# Reading a Minibinder Interface Around an Exposed Phenylalanine

On one face of this enzyme, a loop holds out a phenylalanine, a broad greasy ring with nonpolar neighbors. A small helical protein can cover it, but the surrounding surface also includes charged and polar groups, and a good binder has to satisfy both.

The target is [Ribosomal protein uS5]-alanine N-acetyltransferase from Vibrionales, possibly one domain of it. Nothing described here has been made or tested in a laboratory: the structures and the binding effects are all computed.

Target sequence: MLSKPLPCIVTKRTRIEILPASDANLMCAFYAENKAHLAPWSPLCDADYYTENYWRNELESALNEYREGTNFKFVALNHDHTKIVGVVNFTGVIRGVFNACFLGYAIDDNHQQKGLMTEMLTAVIAHMFEEEGLHRIMANYMPANIASERVLTKLNFEHEGYARDYLKIAGKWEDHVLTALINDNA

Starting minibinder, 63 residues: NEERRREIRDTIADLQRKLAEAEHPSYANRSGWIGKFPSSRRAFIKFLRSLIVLAKAMLAALN

Predicted starting complex, target first:
């Protein structure tokens, strides 16, 4: 089978793509600009994370993963293609009788609380259900992360449980609320 | 039926492959992008193991 076409998911305010390695500078800028506001909710990372070479390699890997259907790491840009406004990751993709994945995301600090994350997630979740055929998307968040709770609630994610010491964030093991969204059409 | 058994066996094989990959020392360098992420390597390994147990139970129930 020929390689599947690269997606271009257009929303009111964004274009959502599998970003080419030639745009690694945009990823580097996104994470440098958003380091402080993402830090409370994110695992610790190496200094390499803030270099263009790291992102060039990561974007090449993400393209290969997309083509293989093993991970789906989307980047949302403004319509001018000058700035990344967010990222949306679907990882841990398991086909067969589970047909499920995990959702992760980040949004630019200056775009918080303007409905943008909901706009982006609505579009990429629809793509994952309709084009990639997934049945179930899991999203887990730290209890203190009220912004994520609100976004997931708006998107009709439902509570499924609570995991103690689920993920090491900023050097410390943190509990997470476990949620999922089910594809009603499949 | 036999199609359902085959699907479950294929799922188990895929999960076992993913588990072996996640347990490989180099996996830590393949973390997802920073953001609001659902799992560490430890949590993902535990999740995969739980799904393998469940899938094997599903297969046994069809026999």

The phenylalanine is the target's Phe98. In the starting model, the binder's first and third helices both lie against it, through Thr11 and Leu15 on one and Leu51, Leu54 and Ala55 on the other. The binder's Trp33, in the loop before helix 3, fills a separate pocket. Each candidate below is compared with the reference, the best design so far.

## Glutamate 7 to tyrosine, glycine 35 to alanine

In helix 1, the binder's Glu7 packs on the target's Val97. In the loop, Gly35 uses its backbone to hydrogen-bond Ser42. Is the candidate with both edits a stronger binder than the starting design?

No, it is predicted to be far weaker, and the starting design stays the reference. The model finds no trustworthy placement for either new residue, so there are no contacts to learn from. The edits arrive together, and neither can be singled out.

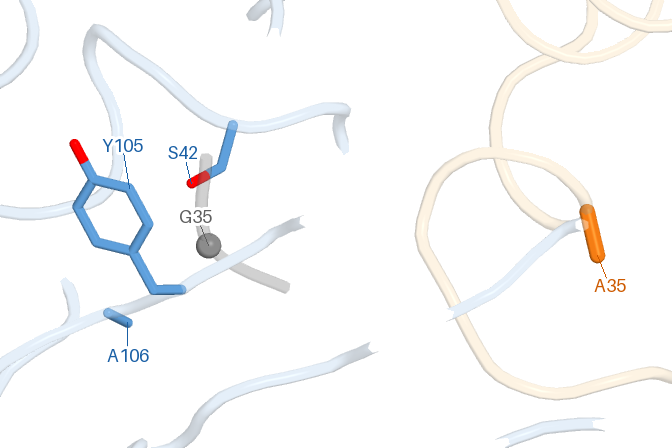
Glycine 35 to alanine near the target's Ser42, Tyr105 and Ala106, with the old side chain gray, the new one orange and target residues blue. Only one of the repeated predictions is pictured each time, with dashes for its possible hydrogen bonds; the text goes by what most predictions agree on, which may be fewer bonds.

## Isoleucine 34 to methionine, serine 39 to tyrosine

The binder's Ile34 sits in the loop against the target's Tyr31, Ser42, Cys45 and Tyr49, with backbone hydrogen bonds to both tyrosines. Ser39, at the start of helix 3, only grazes Tyr166 and Leu167. Does changing both impair binding?

No, predicted binding improves, and this candidate becomes the reference. Met34 keeps its neighbors and adds the target's Leu38. Tyr39 packs on Thr91, Phe102 and Tyr166, and its side chain hydrogen-bonds Thr91 and the backbone of Gly92. A large aromatic residue with a hydroxyl probably has more to offer here than a small serine, though the credit is shared.

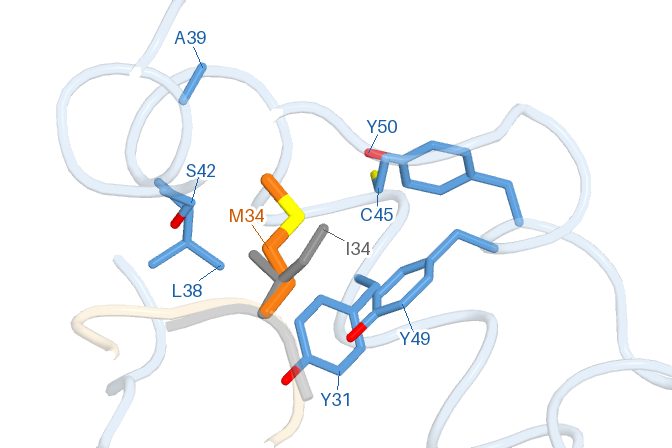
Isoleucine 34 to methionine beside the target's Tyr31, Leu38, Ser42, Cys45 and Tyr49.

## Phenylalanine 37 to histidine, serine 40 to tyrosine

The binder's Phe37 rests on the target's Gly104 from the loop, while Ser40, in helix 3, makes only slight contact with Tyr166 and Leu167. What do these two edits do to binding?

They are predicted to weaken it, so the reference stands. His37 now packs on Pro43 and hydrogen-bonds the backbone of Leu44, and Tyr40 packs on Pro43 and Leu167. But the whole pose shifts, and the binder's Trp33 loses its hydrogen bond to Glu58 and its packing on Leu59 and Ala62. Those losses may outweigh the gains, but the contacts don't settle it.

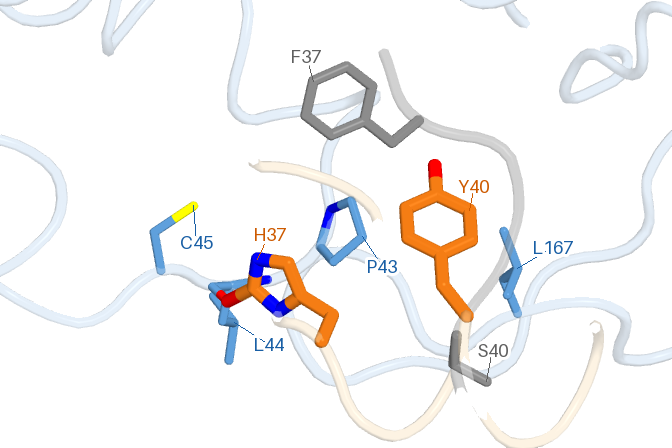
Phenylalanine 37 to histidine and serine 40 to tyrosine near the target's Pro43, Leu44, Cys45 and Leu167.

## Proline 38 to leucine, phenylalanine 44 to glutamine

Both positions are in helix 3. The binder's Pro38 lightly brushes the target's Tyr166 and Leu167, and Phe44 packs on Gly92. How does binding fare when both change?

It is predicted to be impaired, and the reference is kept. Leu38 still makes only glancing contacts, now also reaching Ser42 and Pro43. Gln44 holds on to nothing consistently. Glutamine's polar side chain is probably a poor substitute for a nonpolar ring here, but the pair can't show how much each edit costs.

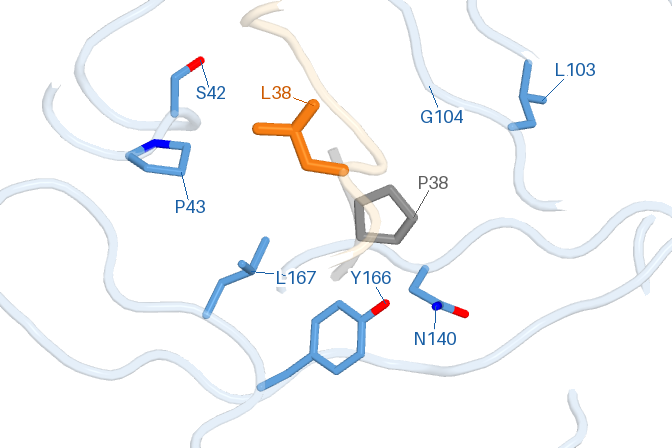
Proline 38 to leucine, with the target's Ser42, Pro43, Tyr166 and Leu167 among the residues drawn.

## Threonine 11 to methionine, arginine 42 to tyrosine

The binder's Thr11, in helix 1, packs on the target's Val97 and Phe98, and its side chain hydrogen-bonds the backbone of Val97. Arg42, in helix 3, packs on Trp173. Do these edits raise, lower or preserve binding?

They lower it by a large margin, according to the prediction, and the reference is unchanged. No reliable complex emerges, so the new contacts are unknown. Methionine has no hydroxyl with which to replace threonine's hydrogen bond, which may be part of the cost.

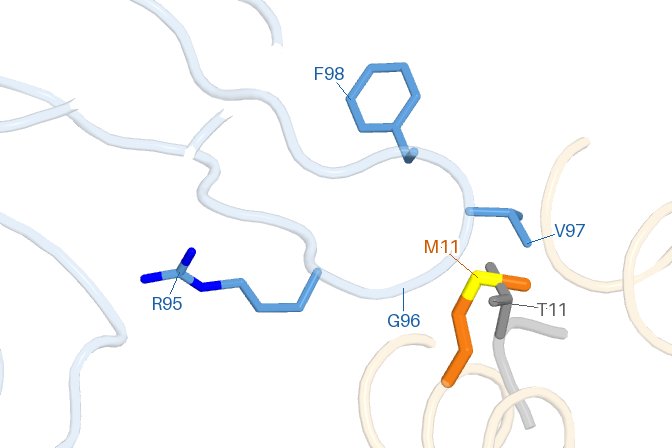
Threonine 11 to methionine beside the target's Arg95, Gly96, Val97 and Phe98.

## Leucine 15 to valine, phenylalanine 37 to histidine

The binder's Leu15 packs on the target's Ile94 and Phe98 from helix 1. Phe37, in the loop, rests on Gly104. Does this pair weaken or strengthen the binder's grip?

It strengthens the grip, by prediction, and the candidate becomes the reference. Val15 is shorter and keeps only Ile94. His37 packs on Tyr105, Asn140 and Leu152, and hydrogen-bonds Tyr105, Ser148 and the backbone of Asn140. A polar ring plausibly suits these polar neighbors better than phenylalanine does, though valine's share is unknown.

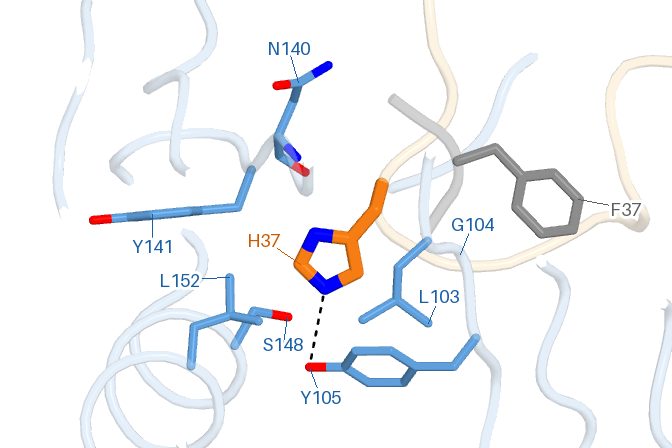
Phenylalanine 37 to histidine among the target's Gly104, Tyr105, Asn140, Ser148 and Leu152.

## Arginine 42 to valine, alanine 43 to leucine

These neighbors sit in helix 3. In the current reference, the binder's Arg42 makes slight contact with the target's Trp173, and Ala43 packs on Tyr166. Is the double variant a stronger binder than the reference?

No, it is predicted to be far weaker, and it is dropped. Val42 has no lasting contact, while Leu43 stays on Tyr166. Elsewhere, Met34 loses Leu38 and His37 loses Leu152. Valine removes a positive charge, but the contact changes look too small to explain so large a drop.

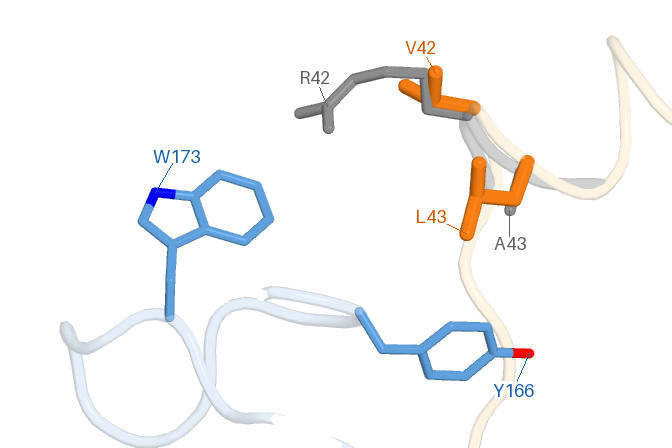
Arginine 42 to valine and alanine 43 to leucine near the target's Tyr166 and Trp173.

## Aspartate 10 to glutamate, tyrosine 39 to serine

The binder's Asp10, in helix 1, just reaches the target's Gly96. Tyr39, in helix 3, hydrogen-bonds Thr91 and packs on Phe102 and Tyr166. Does returning position 39 to serine, alongside the helix 1 edit, impair binding?

No, the prediction is for better binding, and this is the new reference. Glu10 packs on Arg95 and Gly96. As the pose shifts, Ser39 packs on Lys168 and Trp173, and its side chain hydrogen-bonds the backbone of Lys168. Glutamate's longer, negatively charged side chain probably suits a site beside an arginine, but the gain belongs to the pair.

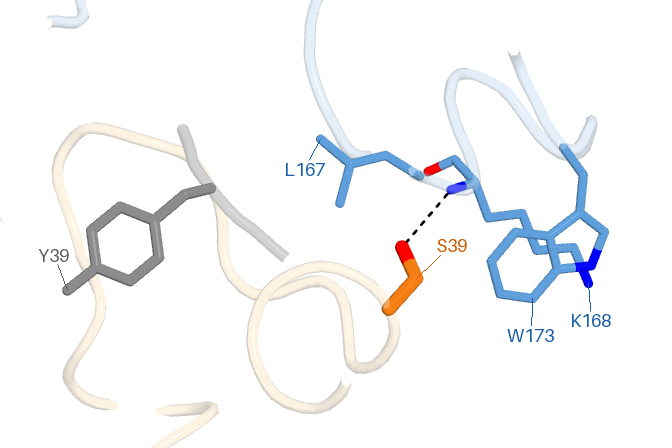
Tyrosine 39 to serine beside the target's Leu167, Lys168 and Trp173.

## Glycine 32 to valine, lysine 36 to leucine

Both positions lie in the loop. The binder's Gly32 makes a backbone hydrogen bond to the target's Tyr49, while Lys36 forms a salt bridge with Asp46 and packs on Tyr54. What happens to binding when both change?

It is predicted to weaken, and the reference holds. Val32 scarcely meets Tyr49. Leu36 does find new neighbors in Gly104, Tyr105, Asn140 and Tyr141, but an uncharged side chain can't replace the salt bridge, which is a likely part of the loss.

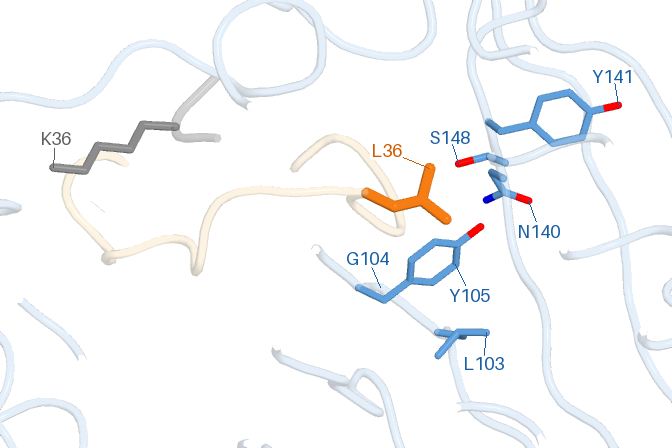
Lysine 36 to leucine, with the target's Gly104, Tyr105, Asn140 and Tyr141 among the residues drawn.

## Valine 15 to leucine, serine 40 to tyrosine

The binder's Val15, in helix 1, packs on the target's Ile94. Ser40, in helix 3, lightly touches Pro43 and Leu167. How does binding turn out with leucine restored and tyrosine added?

It is predicted to improve, and the candidate is carried forward. Leu15 covers both Ile94 and Phe98, and Tyr40 packs on Pro43, Leu167 and Ile169. The pose shifts too, with Glu7 regaining Val97 while Glu10 loses Arg95. Larger side chains covering more nonpolar surface are a reasonable explanation, with the credit undivided.

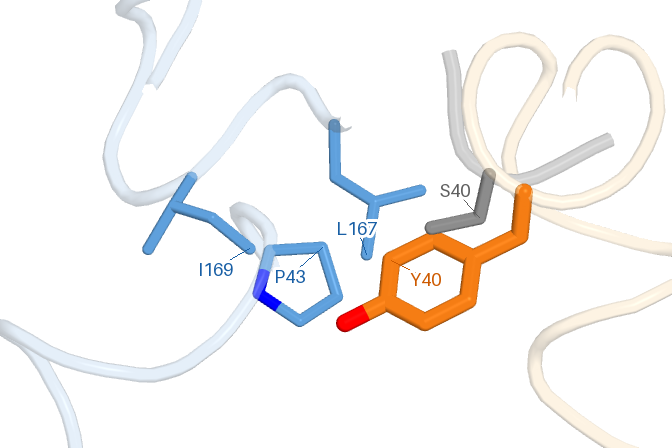
Serine 40 to tyrosine against the target's Pro43, Leu167 and Ile169.

## Lysine 18 to tyrosine, tyrosine 40 to leucine

The binder's Lys18 packs on the target's Ile94 at the end of the helix 1 contact. Tyr40 covers Pro43, Leu167 and Ile169. Do these edits raise, lower or preserve binding?

They lower it greatly, the model predicts, so the reference remains. Tyr18 keeps Ile94 and adds a hydrogen bond to the backbone of Val93. Leu40 retains only Leu167. The smaller, ringless side chain at position 40 may account for some of the damage.

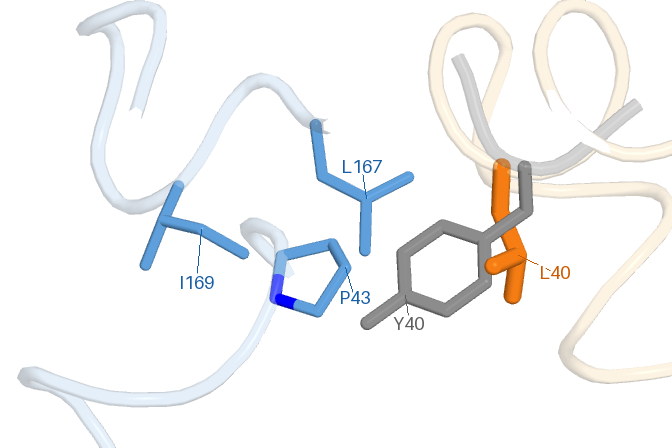
Tyrosine 40 to leucine against the target's Pro43, Leu167 and Ile169, in the candidate that also changes lysine 18.

## Isoleucine 8 to tryptophan, tyrosine 40 to leucine

Here the same edit at position 40 has a different partner. The binder's Ile8, in helix 1, has only slight contact with the target's Val97, and Tyr40 still packs on Pro43, Leu167 and Ile169. Does the pair weaken or strengthen the grip?

It weakens it severely, by prediction, and is set aside. The modelled complex is too uncertain to show where either new side chain goes. Tryptophan is much bulkier than isoleucine and may not fit, but its effect can't be separated from the loss of Tyr40.

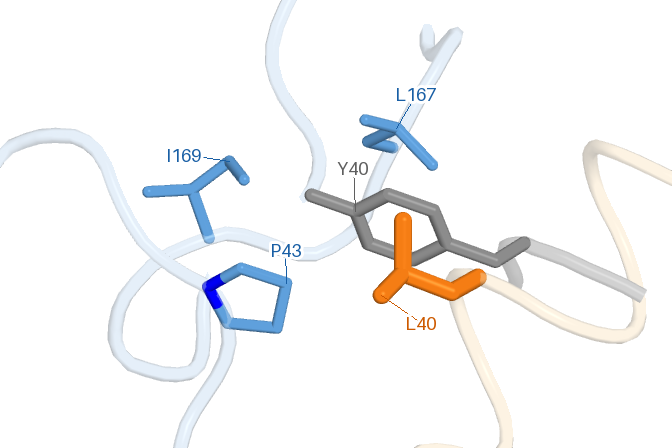
Tyrosine 40 to leucine near the target's Pro43, Leu167 and Ile169, in the candidate that also changes isoleucine 8.

## Isoleucine 8 to valine, serine 39 to isoleucine

The binder's Ile8 again has little contact beyond a touch on the target's Val97. Ser39 packs on Leu167, Lys168 and Trp173, and its side chain hydrogen-bonds the backbone of Lys168. Is this variant a stronger binder than the reference?

No, it is predicted to be much weaker, and the reference stays. Val8 behaves like Ile8. Ile39 packs on Phe102 instead, in a shifted pose where Tyr40 loses Ile169. Isoleucine has no polar group to replace serine's hydrogen bond, so suspicion leans toward position 39 without proof.

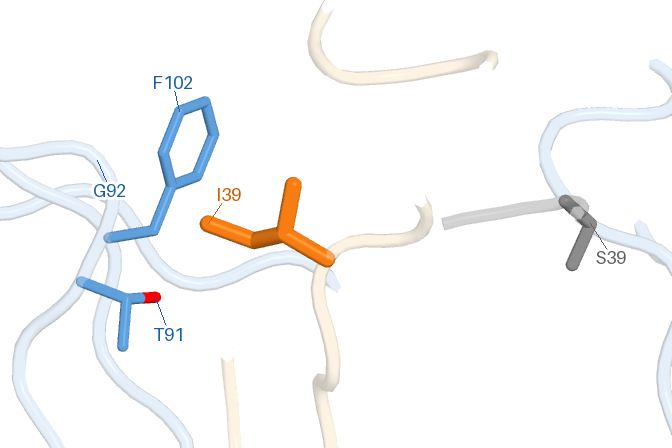
Serine 39 to isoleucine near the target's Thr91, Gly92 and Phe102.

## Leucine 15 to glutamine, phenylalanine 47 to tyrosine

The binder's Leu15 packs on the target's Ile94 and Phe98, and Phe47, in helix 3, packs on Phe102 and Met138. Does adding polar groups at both places impair binding?

Yes, severely, according to the prediction, and the reference is retained. The model can't settle on a dependable arrangement. Both edits put polar atoms where the neighbors are nonpolar, a likely mismatch, though either one could be the main cause.

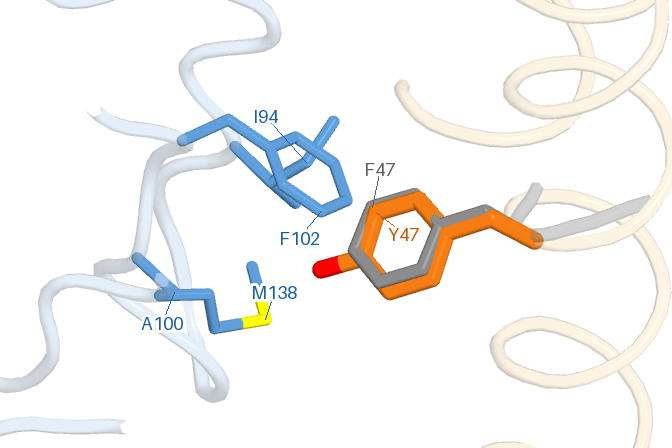
Phenylalanine 47 to tyrosine among the target's Ile94, Ala100, Phe102 and Met138.

## Arginine 4 to lysine, lysine 36 to phenylalanine

The binder's Arg4, near the start of helix 1, slightly touches the target's Val97. Lys36, in the loop, now has only a light contact with Tyr54. What do these edits do to binding?

They are predicted to impair it badly, and the reference stands. Lys4 has no lasting contact, and Phe36 only skims Leu44. The pose shifts, with Trp33 leaving Pro43 and Tyr40 leaving Ile169. Losing the positive charge at position 36 may matter, but the contacts don't isolate a cause.

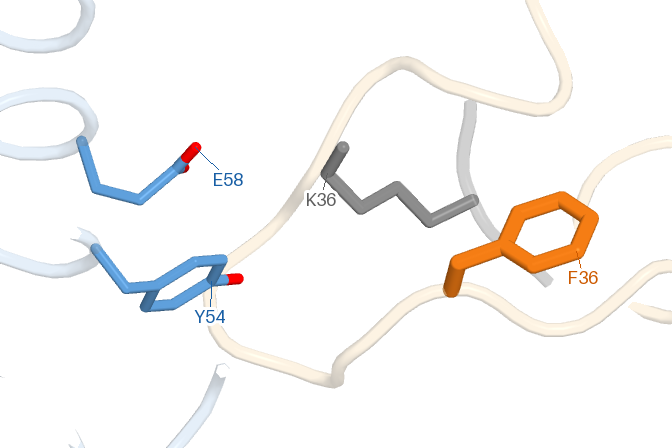
Lysine 36 to phenylalanine near the target's Tyr54 and Glu58.

## Methionine 34 to isoleucine, glycine 35 to alanine

The binder's Met34 now barely meets the target's Thr91, and Gly35, beside it in the loop, has no steady contact. How does binding respond to this pair?

It is predicted to improve, and the candidate becomes the reference. Ile34 lightly touches Thr91 and Gly92, while Ala35 still makes no lasting contact. These contacts don't explain the gain.

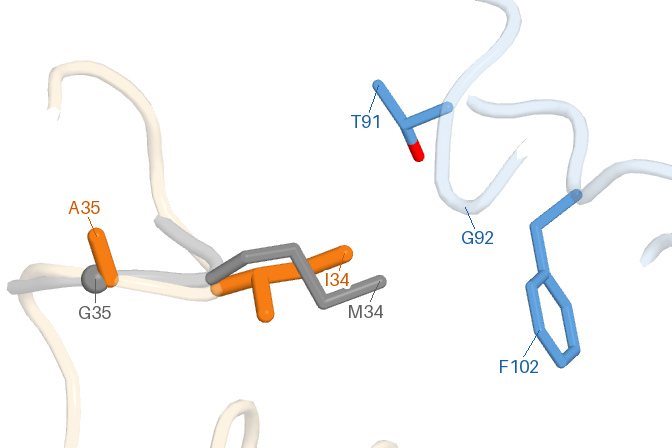
Methionine 34 to isoleucine and glycine 35 to alanine near the target's Thr91, Gly92 and Phe102.

## What this target wants from a binder

That last candidate is the best overall, predicted to bind far better than the starting design. It differs from the start at four positions: Glu10, Ala35, His37 and Tyr40.

Final design: NEERRREIRETIADLQRKLAEAEHPSYANRSGWIAKHPSYRRAFIKFLRSLIVLAKAMLAALN

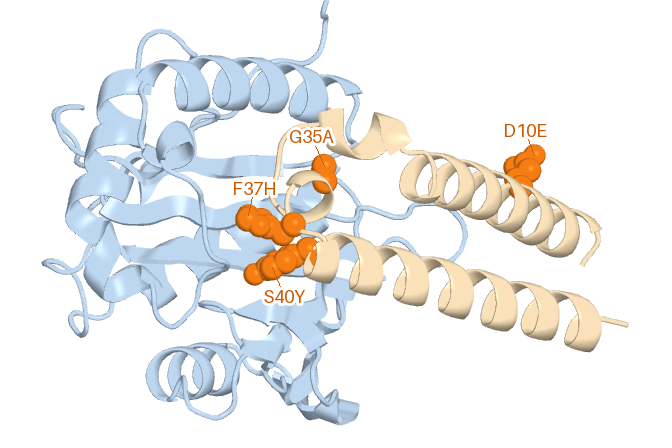
The whole final complex, with the target pale blue, the binder pale orange and the side chains that differ from the start shown as orange spheres.

The predictions favor a nonpolar core around the target's Phe98 and Ile94, supplied by Leu15, Leu51, Leu54 and Ala55. At position 15, leucine and valine both appear in improved candidates, while glutamine appears in a much weaker one. Phe44 and Phe47 extend this core, and polar replacements there come only in losing pairs. Thr11 adds a hydrogen bond to the backbone of Val97 that is worth keeping.

At the helix 3 edge, the predictions favor a broad aromatic residue at position 40, over Pro43, Leu167 and Ile169. Tyrosine's first appearance, with His37, is in a weaker candidate, so context matters, but both losses of it are costly. Position 39 accepts serine or tyrosine, which can both hydrogen-bond, while isoleucine coincides with a large loss. Arg42, beside Trp173, is best left alone, since both pairs that replace it fall far behind.

In the loop, a positive charge at position 36 looks safer than leucine or phenylalanine. Histidine at 37 has a mixed record but stays in the final design, packing on Pro43. Alanine at 35 appears in both a failed pair and the last improvement, so its own effect remains open.

Above all, avoid polar groups in the greasy core and the loss of useful charge or hydrogen bonding at its rim. Because every candidate carries two edits, testing them singly would be the best next step.